# Substitutions in a nanobody modelled against a Rhizophagus Cx9C protein

The target was the IMS import disulfide relay-system CHCH-CHCH-like Cx9C domain-containing protein from Rhizophagus.

Target sequence: MESTLEFVIKHCSTQLELYQRCIENNPKERYNCQKEKNELSKCSEDNNPLLKQIKEQCNEIIQAFEKCLNENETNPEKYCISLLRDLYDCTENVAAKINKKGK

Starting nanobody, numbered sequentially along the chain: QVQLVESGGGLVQAGGSLRLSCAASGRTSSLLAFGWFRQAPGKEREFVAVVMWRSGSTDYAHSVKGRFTISRDNAKNTVYLQMNSLKPEDTAVYYCAVTDGGVSLYGLPYWGQGTQVTVSS

Structure prediction before any mutation:
Amino acid sequence: MESTLEFVIKHCSTQLELYQRCIENNPKERYNCQKEKNELSKCSEDNNPLLKQIKEQCNEIIQAFEKCLNENETNPEKYCISLLRDLYDCTENVAAKINKKGK
Amino acid sequence: QVQLVESGGGLVQAGGSLRLSCAASGRTSSLLAFGWFRQAPGKEREFVAVVMWRSGSTDYAHSVKGRFTISRDNAKNTVYLQMNSLKPEDTAVYYCAVTDGGVSLYGLPYWGQGTQVTVSS
Repeated sequence: MESTLEFVIKHCSTQLELYQRCIENNPKERYNCQKEKNELSKCSEDNNPLLKQIKEQCNEIIQAFEKCLNENETNPEKYCISLLRDLYDCTENVAAKINKKGK
Repeated sequence: QVQLVESGGGLVQAGGSLRLSCAASGRTSSLLAFGWFRQAPGKEREFVAVVMWRSGSTDYAHSVKGRFTISRDNAKNTVYLQMNSLKPEDTAVYYCAVTDGGVSLYGLPYWGQGTQVTVSS
């Protein structure tokens, strides 16, 4: 079974490479790479129903987690770990539903 | 890209212990968190434990608190799961997951291939 990141590596390699290079050039300022991130997200969602459903169903948690990461040097790390667990729960639940339907 | 290799699984008697390892290689400069998940036959994959890579903060599923301990070795890019007081209910394939803080789409992790843990009664 192909993981979501294996899919991205295989099918959206150009967008992934551009995003990787942008992050490497902007290691502390990942907002500078929002365009590249959006292009990767679009490629991934257009070509992978699971990623599209994760974005649609888990958006609030994704946004909260990303905000927590952006504030990470002065913010309580235990708070971000809770959001990461919520994100894991949301994405695994979406994957489970799609796997049952795609059977 | 991050590659994950789990090891340490096997067959053990109830009440026994095992220690799982997961080593990350490849693009490891921006690792954020390591986690362990497990999937028993016929069940959905479930969260077990997570450690935040820089701070060392941890969290656990309720079913394993007090019995399992996640730890890290930053120099080796390796995370461990010490499993004590094992029960037959802990029988599952255990997966390592790592969240990359840089090139992580929606916070989705890279997954290992899994290591089997079988706890006999």

All structures and binding outcomes described here were computed predictions, and none was measured.

Design 1. With the starting nanobody as the parent sequence, two CDR3 residues were changed: leucine 105 to lysine and tyrosine 106 to arginine. Leu105 had rested against target Ser41 and Leu51, while Tyr106 had hydrogen-bonded to target Glu45 and lain against Lys55 and Ile62. Introducing the pair was predicted to lower binding sharply. No reliable complex emerged, perhaps because two charges now faced a partly nonpolar surface.

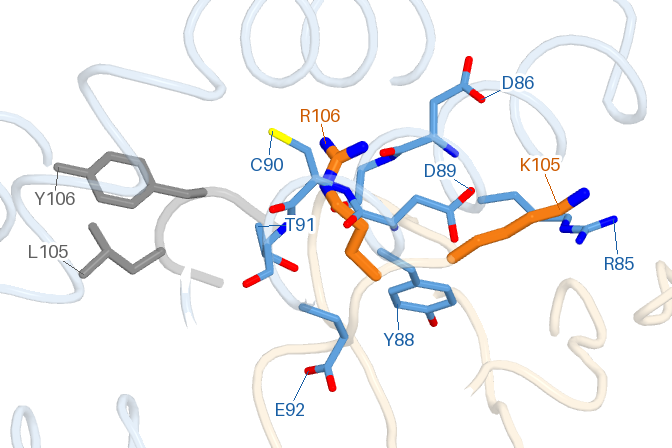
Leucine 105 to lysine and tyrosine 106 to arginine, overlaid on the parent pose, with old side chains gray, new ones orange and target residues Arg85 to Glu92 blue. In every panel, a dashed line is a polar contact in that particular model; some don't hold up in repeat predictions, and the text doesn't count them.

Design 2. Tyrosine 106 to arginine was tried alone, removing the ring beside target Glu45, Lys55 and Ile62. Following this substitution, the target was expected to be bound far worse than by the parent sequence. The binding mode was again uncertain. Although arginine could in principle pair with Glu45, it probably could not replace the ring's packing.

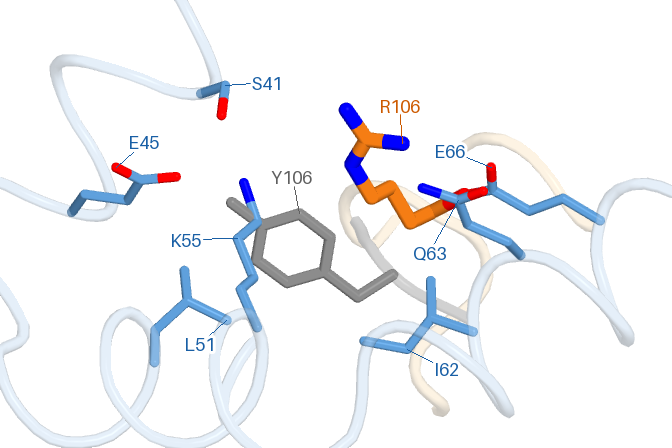
Tyrosine 106 to arginine, with target Glu45, Leu51, Lys55 and Ile62.

Design 3. Serine 55 to leucine, in CDR2, was combined with tyrosine 106 to tryptophan. Ser55 had only grazed target Glu77, and Tyr106 had met target Glu45, Lys55 and Ile62. Together the substitutions strengthened the predicted interaction, and this design became the parent sequence. Leu55 lay against target Glu77 and formed a backbone hydrogen bond with it. Trp106 kept the tyrosine's neighbours and added target Ser41, Leu51 and Ile54. The larger ring plausibly filled this site better, although the two contributions were not separated here.

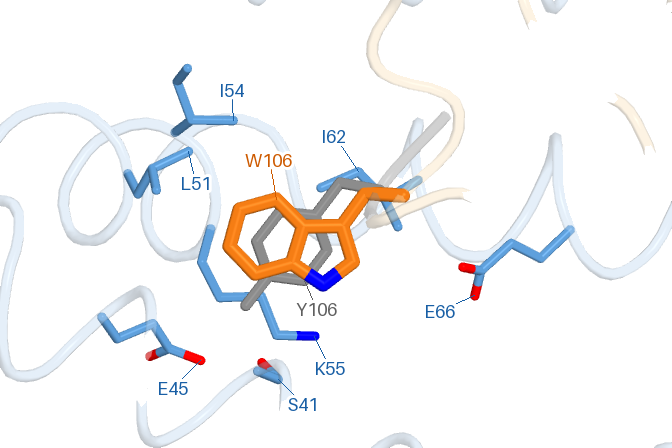
Tyrosine 106 to tryptophan, with target Ser41, Glu45, Leu51, Ile54, Lys55 and Ile62.

Design 4. The substitution was valine 103 to serine, at a CDR3 position that had touched target Tyr19, Gln20 and Ile23. In the model, it appeared to leave the binder about as good at binding, and the parent sequence was retained. Ser103 kept only target Gln20, suggesting that the valine's other contacts contributed little.

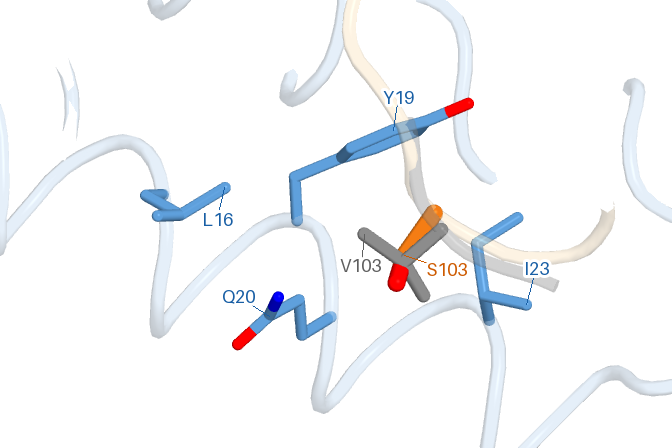
Valine 103 to serine, with target Leu16, Tyr19, Gln20 and Ile23.

Design 5. Threonine 99 to valine accompanied leucine 105 to arginine, both in CDR3. Thr99 had hydrogen-bonded to target Tyr88, and Leu105 had nestled against target Leu40 and Leu51. Introducing them into the binder greatly decreased its predicted affinity, and the complex could not be placed with confidence. The lost hydroxyl, the charge among leucines, or both could have been responsible.

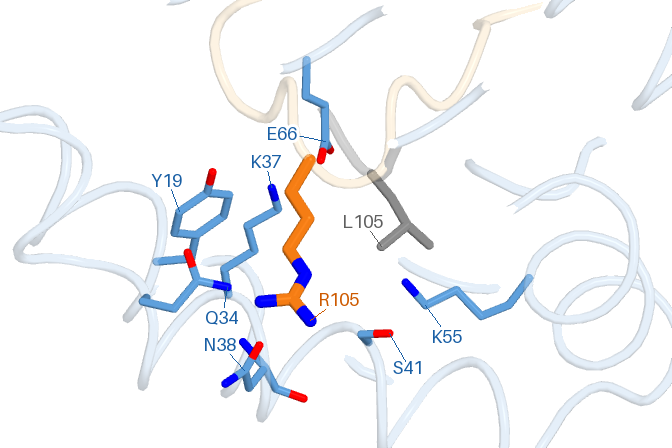
Leucine 105 to arginine, overlaid on the parent pose, with target Tyr19, Lys37, Ser41 and Glu66.

Design 6. Leucine 32 to glycine removed a CDR1 side chain in light contact with target Phe65, Leu69 and Glu77. In short, the predicted result was far worse. No dependable pose was found. Such faint contacts hardly explained the loss, and the leucine may also have supported the binder's own loops.

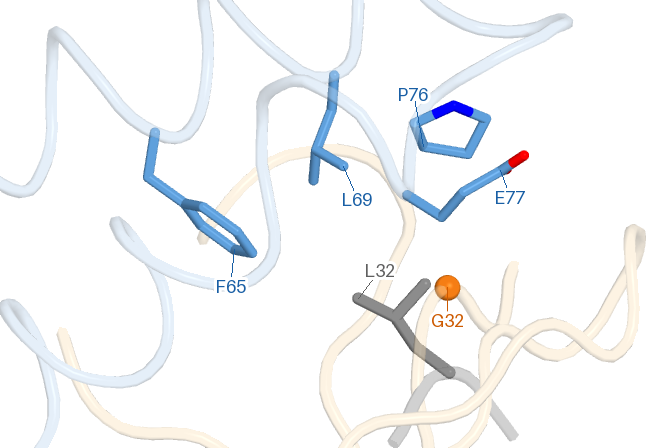
Leucine 32 to glycine, with target Phe65, Leu69, Pro76 and Glu77.

Design 7. Leucine 55 to tryptophan enlarged the residue that lay against target Glu77 and bonded to it through the backbone. Introducing the substitution was predicted to lower binding. Trp55 covered target Pro76 and Glu77 but lost the hydrogen bond, and the binder's Arg54 lost its bonds to target Thr74 and Glu77. The bulky ring probably disturbed the fit of CDR2 against this target loop.

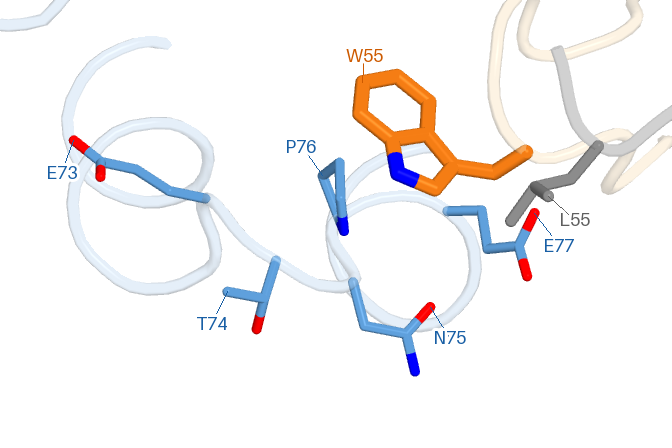
Leucine 55 to tryptophan, with target residues Glu73 to Glu77.

Design 8. Tyrosine 110 to valine shortened a CDR3 residue that had covered target Leu5 and Ile9. Afterwards, the target was expected to be bound worse than by the parent sequence. Val110 reached only target Leu5, and other contacts were both gained and lost. A large side chain seemed necessary to span this nonpolar patch.

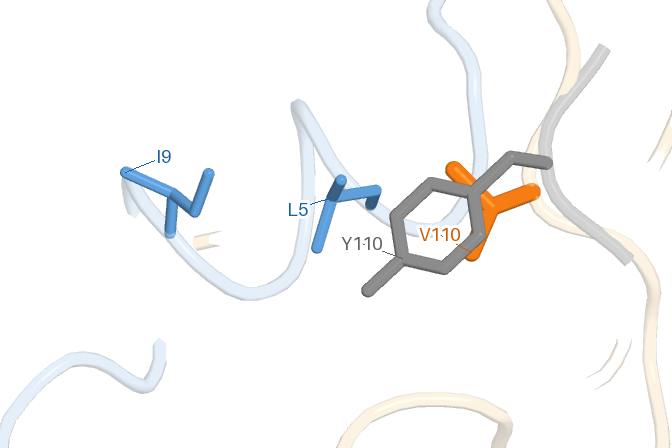
Tyrosine 110 to valine, with target Leu5 and Ile9.

Design 9. Proline 109 to tryptophan replaced a CDR3 residue that had leaned on target Tyr88. The substitution strengthened the modelled interaction and was carried forward. The binder shifted, bringing Trp109 onto target Leu84, while its Ser29 and Arg45 gained hydrogen bonds to target Glu24 and Tyr88, respectively. Its Arg54 lost hydrogen bonds to target Thr74 and Glu77. The benefit may have come from the repositioning as much as from the new ring.

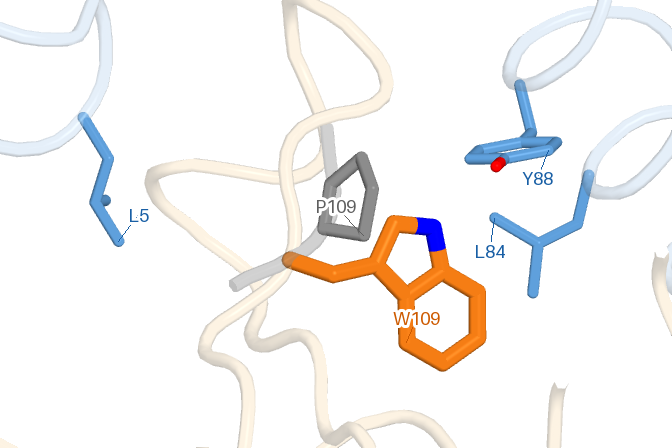
Proline 109 to tryptophan, with target Leu5, Leu84 and Tyr88.

Design 10. Three CDR3 substitutions were combined: glycine 101 to tryptophan, serine 104 to aspartate and leucine 105 to isoleucine. Gly101 had skimmed target Tyr19, Ile23 and Arg30, and Ser104 had brushed target Phe65 and Leu87. Leu105 now lay against target Tyr19, Lys37 and Glu66. In the model, the binder appeared better at binding, and this design became the parent sequence. Trp101 spread over target Ile23, Arg30 and Leu69, with a backbone hydrogen bond to Gln20. Ile105 met target Lys37 and Leu40, Asp104 remained peripheral, and the binder's Ser30 gained a hydrogen bond to target Glu24. Added nonpolar packing was a likely cause, but no single substitution could be credited.

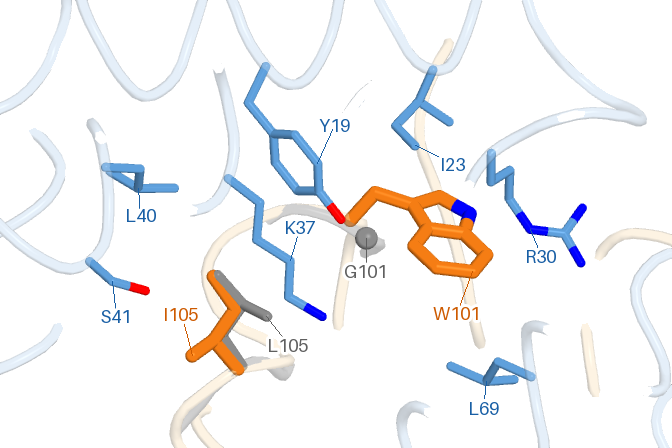
Glycine 101 to tryptophan and leucine 105 to isoleucine, with target Ile23, Arg30, Lys37, Leu40 and Leu69.

Design 11. This design combined leucine 55 to serine, tryptophan 101 to leucine and tryptophan 106 to tyrosine. Leu55 had touched target Asn75, and Trp101 had covered target Ile23, Arg30 and Leu69. Trp106 had sat among target Val8, Leu40, Ser41, Ser44, Glu45, Leu51 and Ile54. Introducing the three greatly decreased the predicted affinity. Ser55 made only glancing contact, Leu101 lost target Leu69, and Tyr106 lost target Val8, Leu40 and Ser44. Shrinking all three side chains probably loosened the fit, despite some new hydrogen bonds.

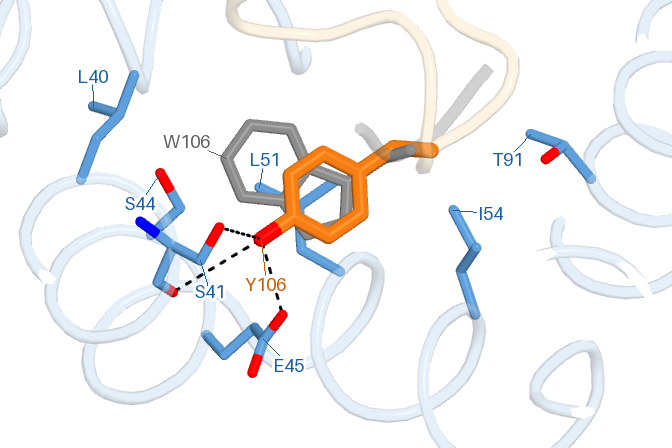
Tryptophan 106 to tyrosine, with target Leu40, Ser41, Glu45, Leu51, Ile54 and Thr91.

Design 12. Glycine 102 to aspartate altered a CDR3 position just within reach of target Leu16, Tyr19 and Leu40. The prediction was, in brief, much worse. No convincing complex formed. A carboxylate would be poorly accommodated beside these largely nonpolar residues, and the loop may have needed glycine's flexibility.

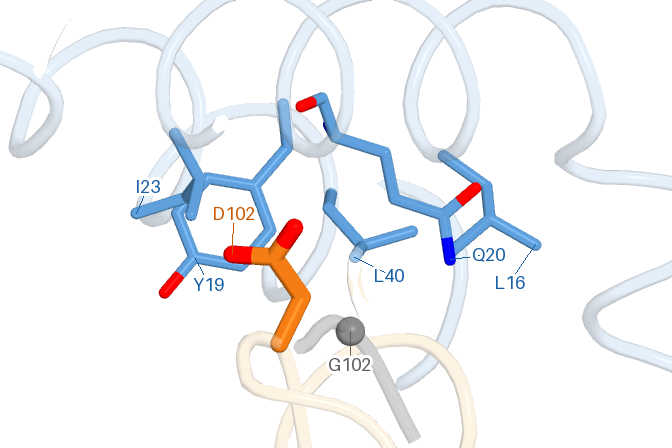
Glycine 102 to aspartate, overlaid on the parent pose, with target Leu16, Tyr19 and Leu40.

Design 13. The substitutions were serine 30 to leucine, arginine 54 to alanine and tryptophan 101 to methionine. Ser30 had touched target Gln20 and hydrogen-bonded to Glu24, Arg54 had sat near the like-charged target Arg30, and Trp101 had spanned target Ile23, Arg30 and Leu69. Introducing them was predicted to lower binding steeply. Leu30 met target Gln20 and Ile23 but lost the hydrogen bond, Ala54 made no lasting contact, and Met101 retained only target Arg30. These losses apparently outweighed any relief of charge repulsion.

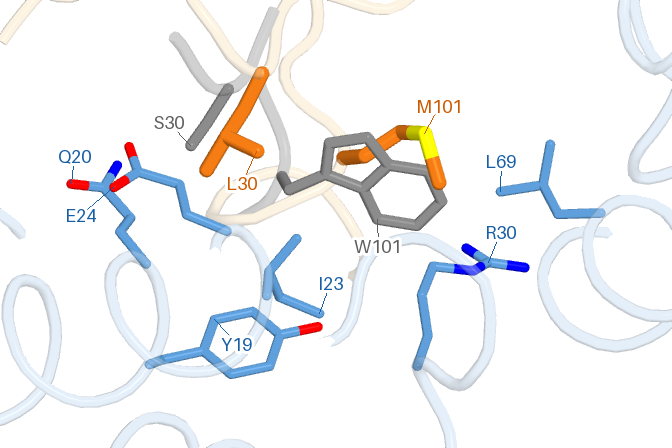
Serine 30 to leucine and tryptophan 101 to methionine, with target Gln20, Ile23, Glu24, Arg30 and Leu69.

Design 14. Isoleucine 105 to methionine was paired with glycine 107 to glutamate. Ile105 had rested on target Lys37 and Leu40, and Gly107 had lain just beside target Leu87, Tyr88 and Thr91. Following these substitutions, the target was expected to be bound far worse than by the parent sequence. Met105 kept only target Leu40, and Glu107 pressed against target Ile54 and Leu87. The binder shifted, and its Arg27 and Ser30 lost their bonds to target Glu24. A charge forced among nonpolar residues was a plausible cause, though the methionine may have contributed.

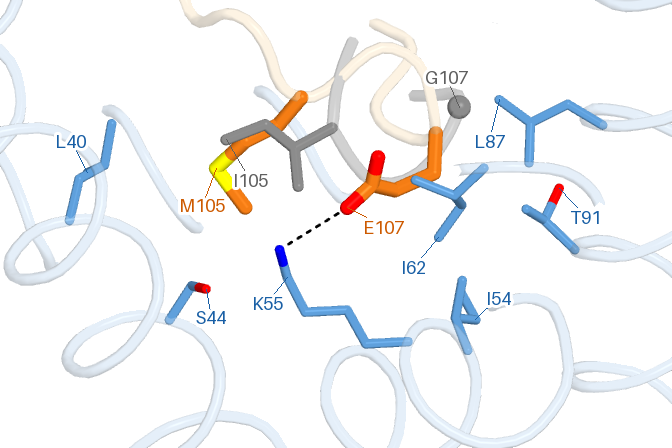
Isoleucine 105 to methionine and glycine 107 to glutamate, with target Leu40, Ile54, Leu87 and Thr91.

Design 15. Tryptophan 106 to tyrosine was tested alone, in the pocket lined by target Val8, Leu40, Ser41, Ser44, Glu45, Leu51 and Ile54. The substitution weakened the predicted interaction. Tyr106 preserved the hydrogen bonds to target Glu45 and Thr91 but no longer reached Val8, Leu40 or Ser41. This suggested that tryptophan's advantage lay in its broader packing surface.

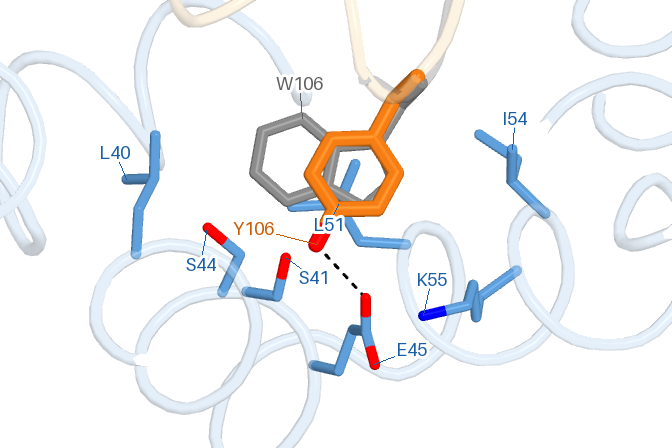
Tryptophan 106 to tyrosine, with target Leu40, Ser41, Ser44, Glu45, Leu51 and Ile54.

Design 16. Isoleucine 105 to serine removed the branched side chain from target Lys37 and Leu40. In the model, the binder appeared far worse at binding. Ser105 hydrogen-bonded to target Lys37 and Glu66, but the binder's Ser30 and Trp101 lost their bonds to target Glu24 and Gln20, respectively. Polar contacts seemingly could not replace nonpolar packing here.

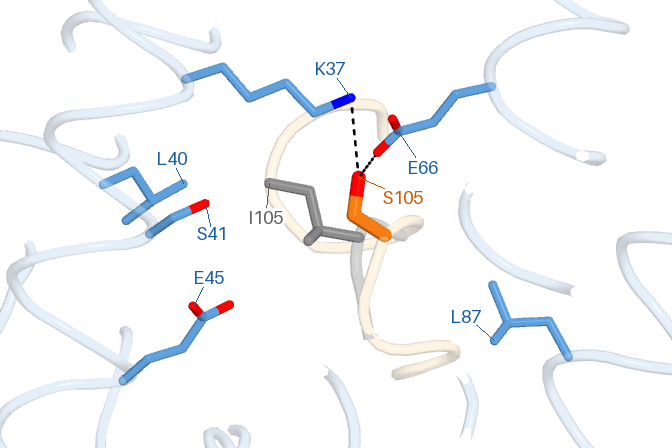
Isoleucine 105 to serine, with target Lys37, Leu40 and Glu66.

Design 17. Leucine 55 to asparagine changed the residue lying against target Asn75. Introducing it left the predicted affinity essentially unchanged, and the parent sequence was kept. Asn55 touched target Pro76 instead, and the binder's Arg54 gained a hydrogen bond to the backbone of target Pro27. At this position, size seemed to matter more than polarity.

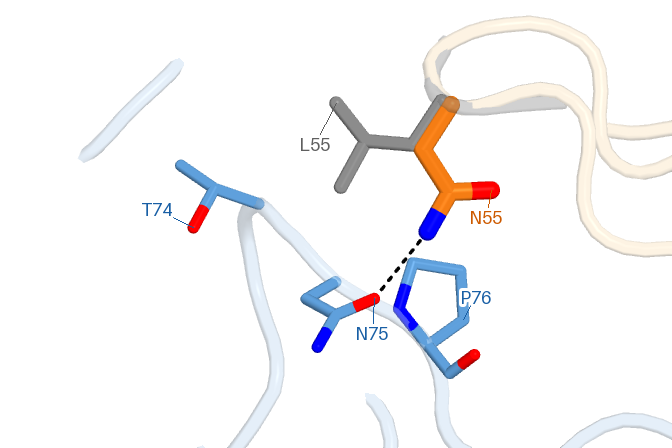
Leucine 55 to asparagine, with target Thr74, Asn75 and Pro76.

The best sequence overall was design 10, which carried Leu55, Trp101, Asp104, Ile105, Trp106 and Trp109. It was predicted to bind far better than the starting nanobody, with a confidently modelled interface.

Final sequence: QVQLVESGGGLVQAGGSLRLSCAASGRTSSLLAFGWFRQAPGKEREFVAVVMWRLGSTDYAHSVKGRFTISRDNAKNTVYLQMNSLKPEDTAVYYCAVTDWGVDIWGLWYWGQGTQVTVSS

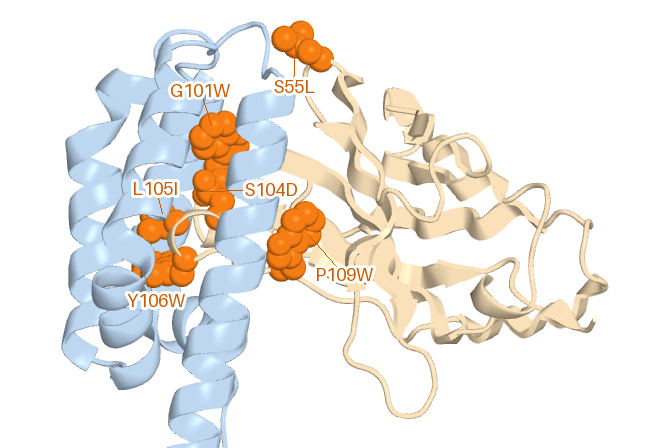
The whole final complex, with the target pale blue, the binder pale orange and side chains differing from the start as orange spheres.

The predictions favored a CDR3 that laid large nonpolar side chains against the target's helices. The clearest preferences were tryptophan at binder position 106, in the pocket around target Leu40, Glu45, Leu51 and Ile54; a branched nonpolar residue at 105, against target Lys37 and Leu40; tryptophan at 109, on target Leu84; and tyrosine at 110, across target Leu5 and Ile9. Tryptophan at 101, over target Ile23, Arg30 and Leu69, also appeared useful but was never tested alone.

Around this core, the binder's Leu32 lay against target Phe65, its Arg27, Ser29 and Ser30 bonded to target Glu24, and its Arg45 and Asp59 formed salt bridges with target Glu92 and Arg85, respectively. Binder position 55 accepted leucine or asparagine, and 103 accepted serine when tested. The predictions argued against glycine at 32, tryptophan at 55, aspartate at 102, serine at 105, arginine at 106 and valine at 110. Charges at 105 and 107 also fared poorly, though they were tried only alongside other substitutions.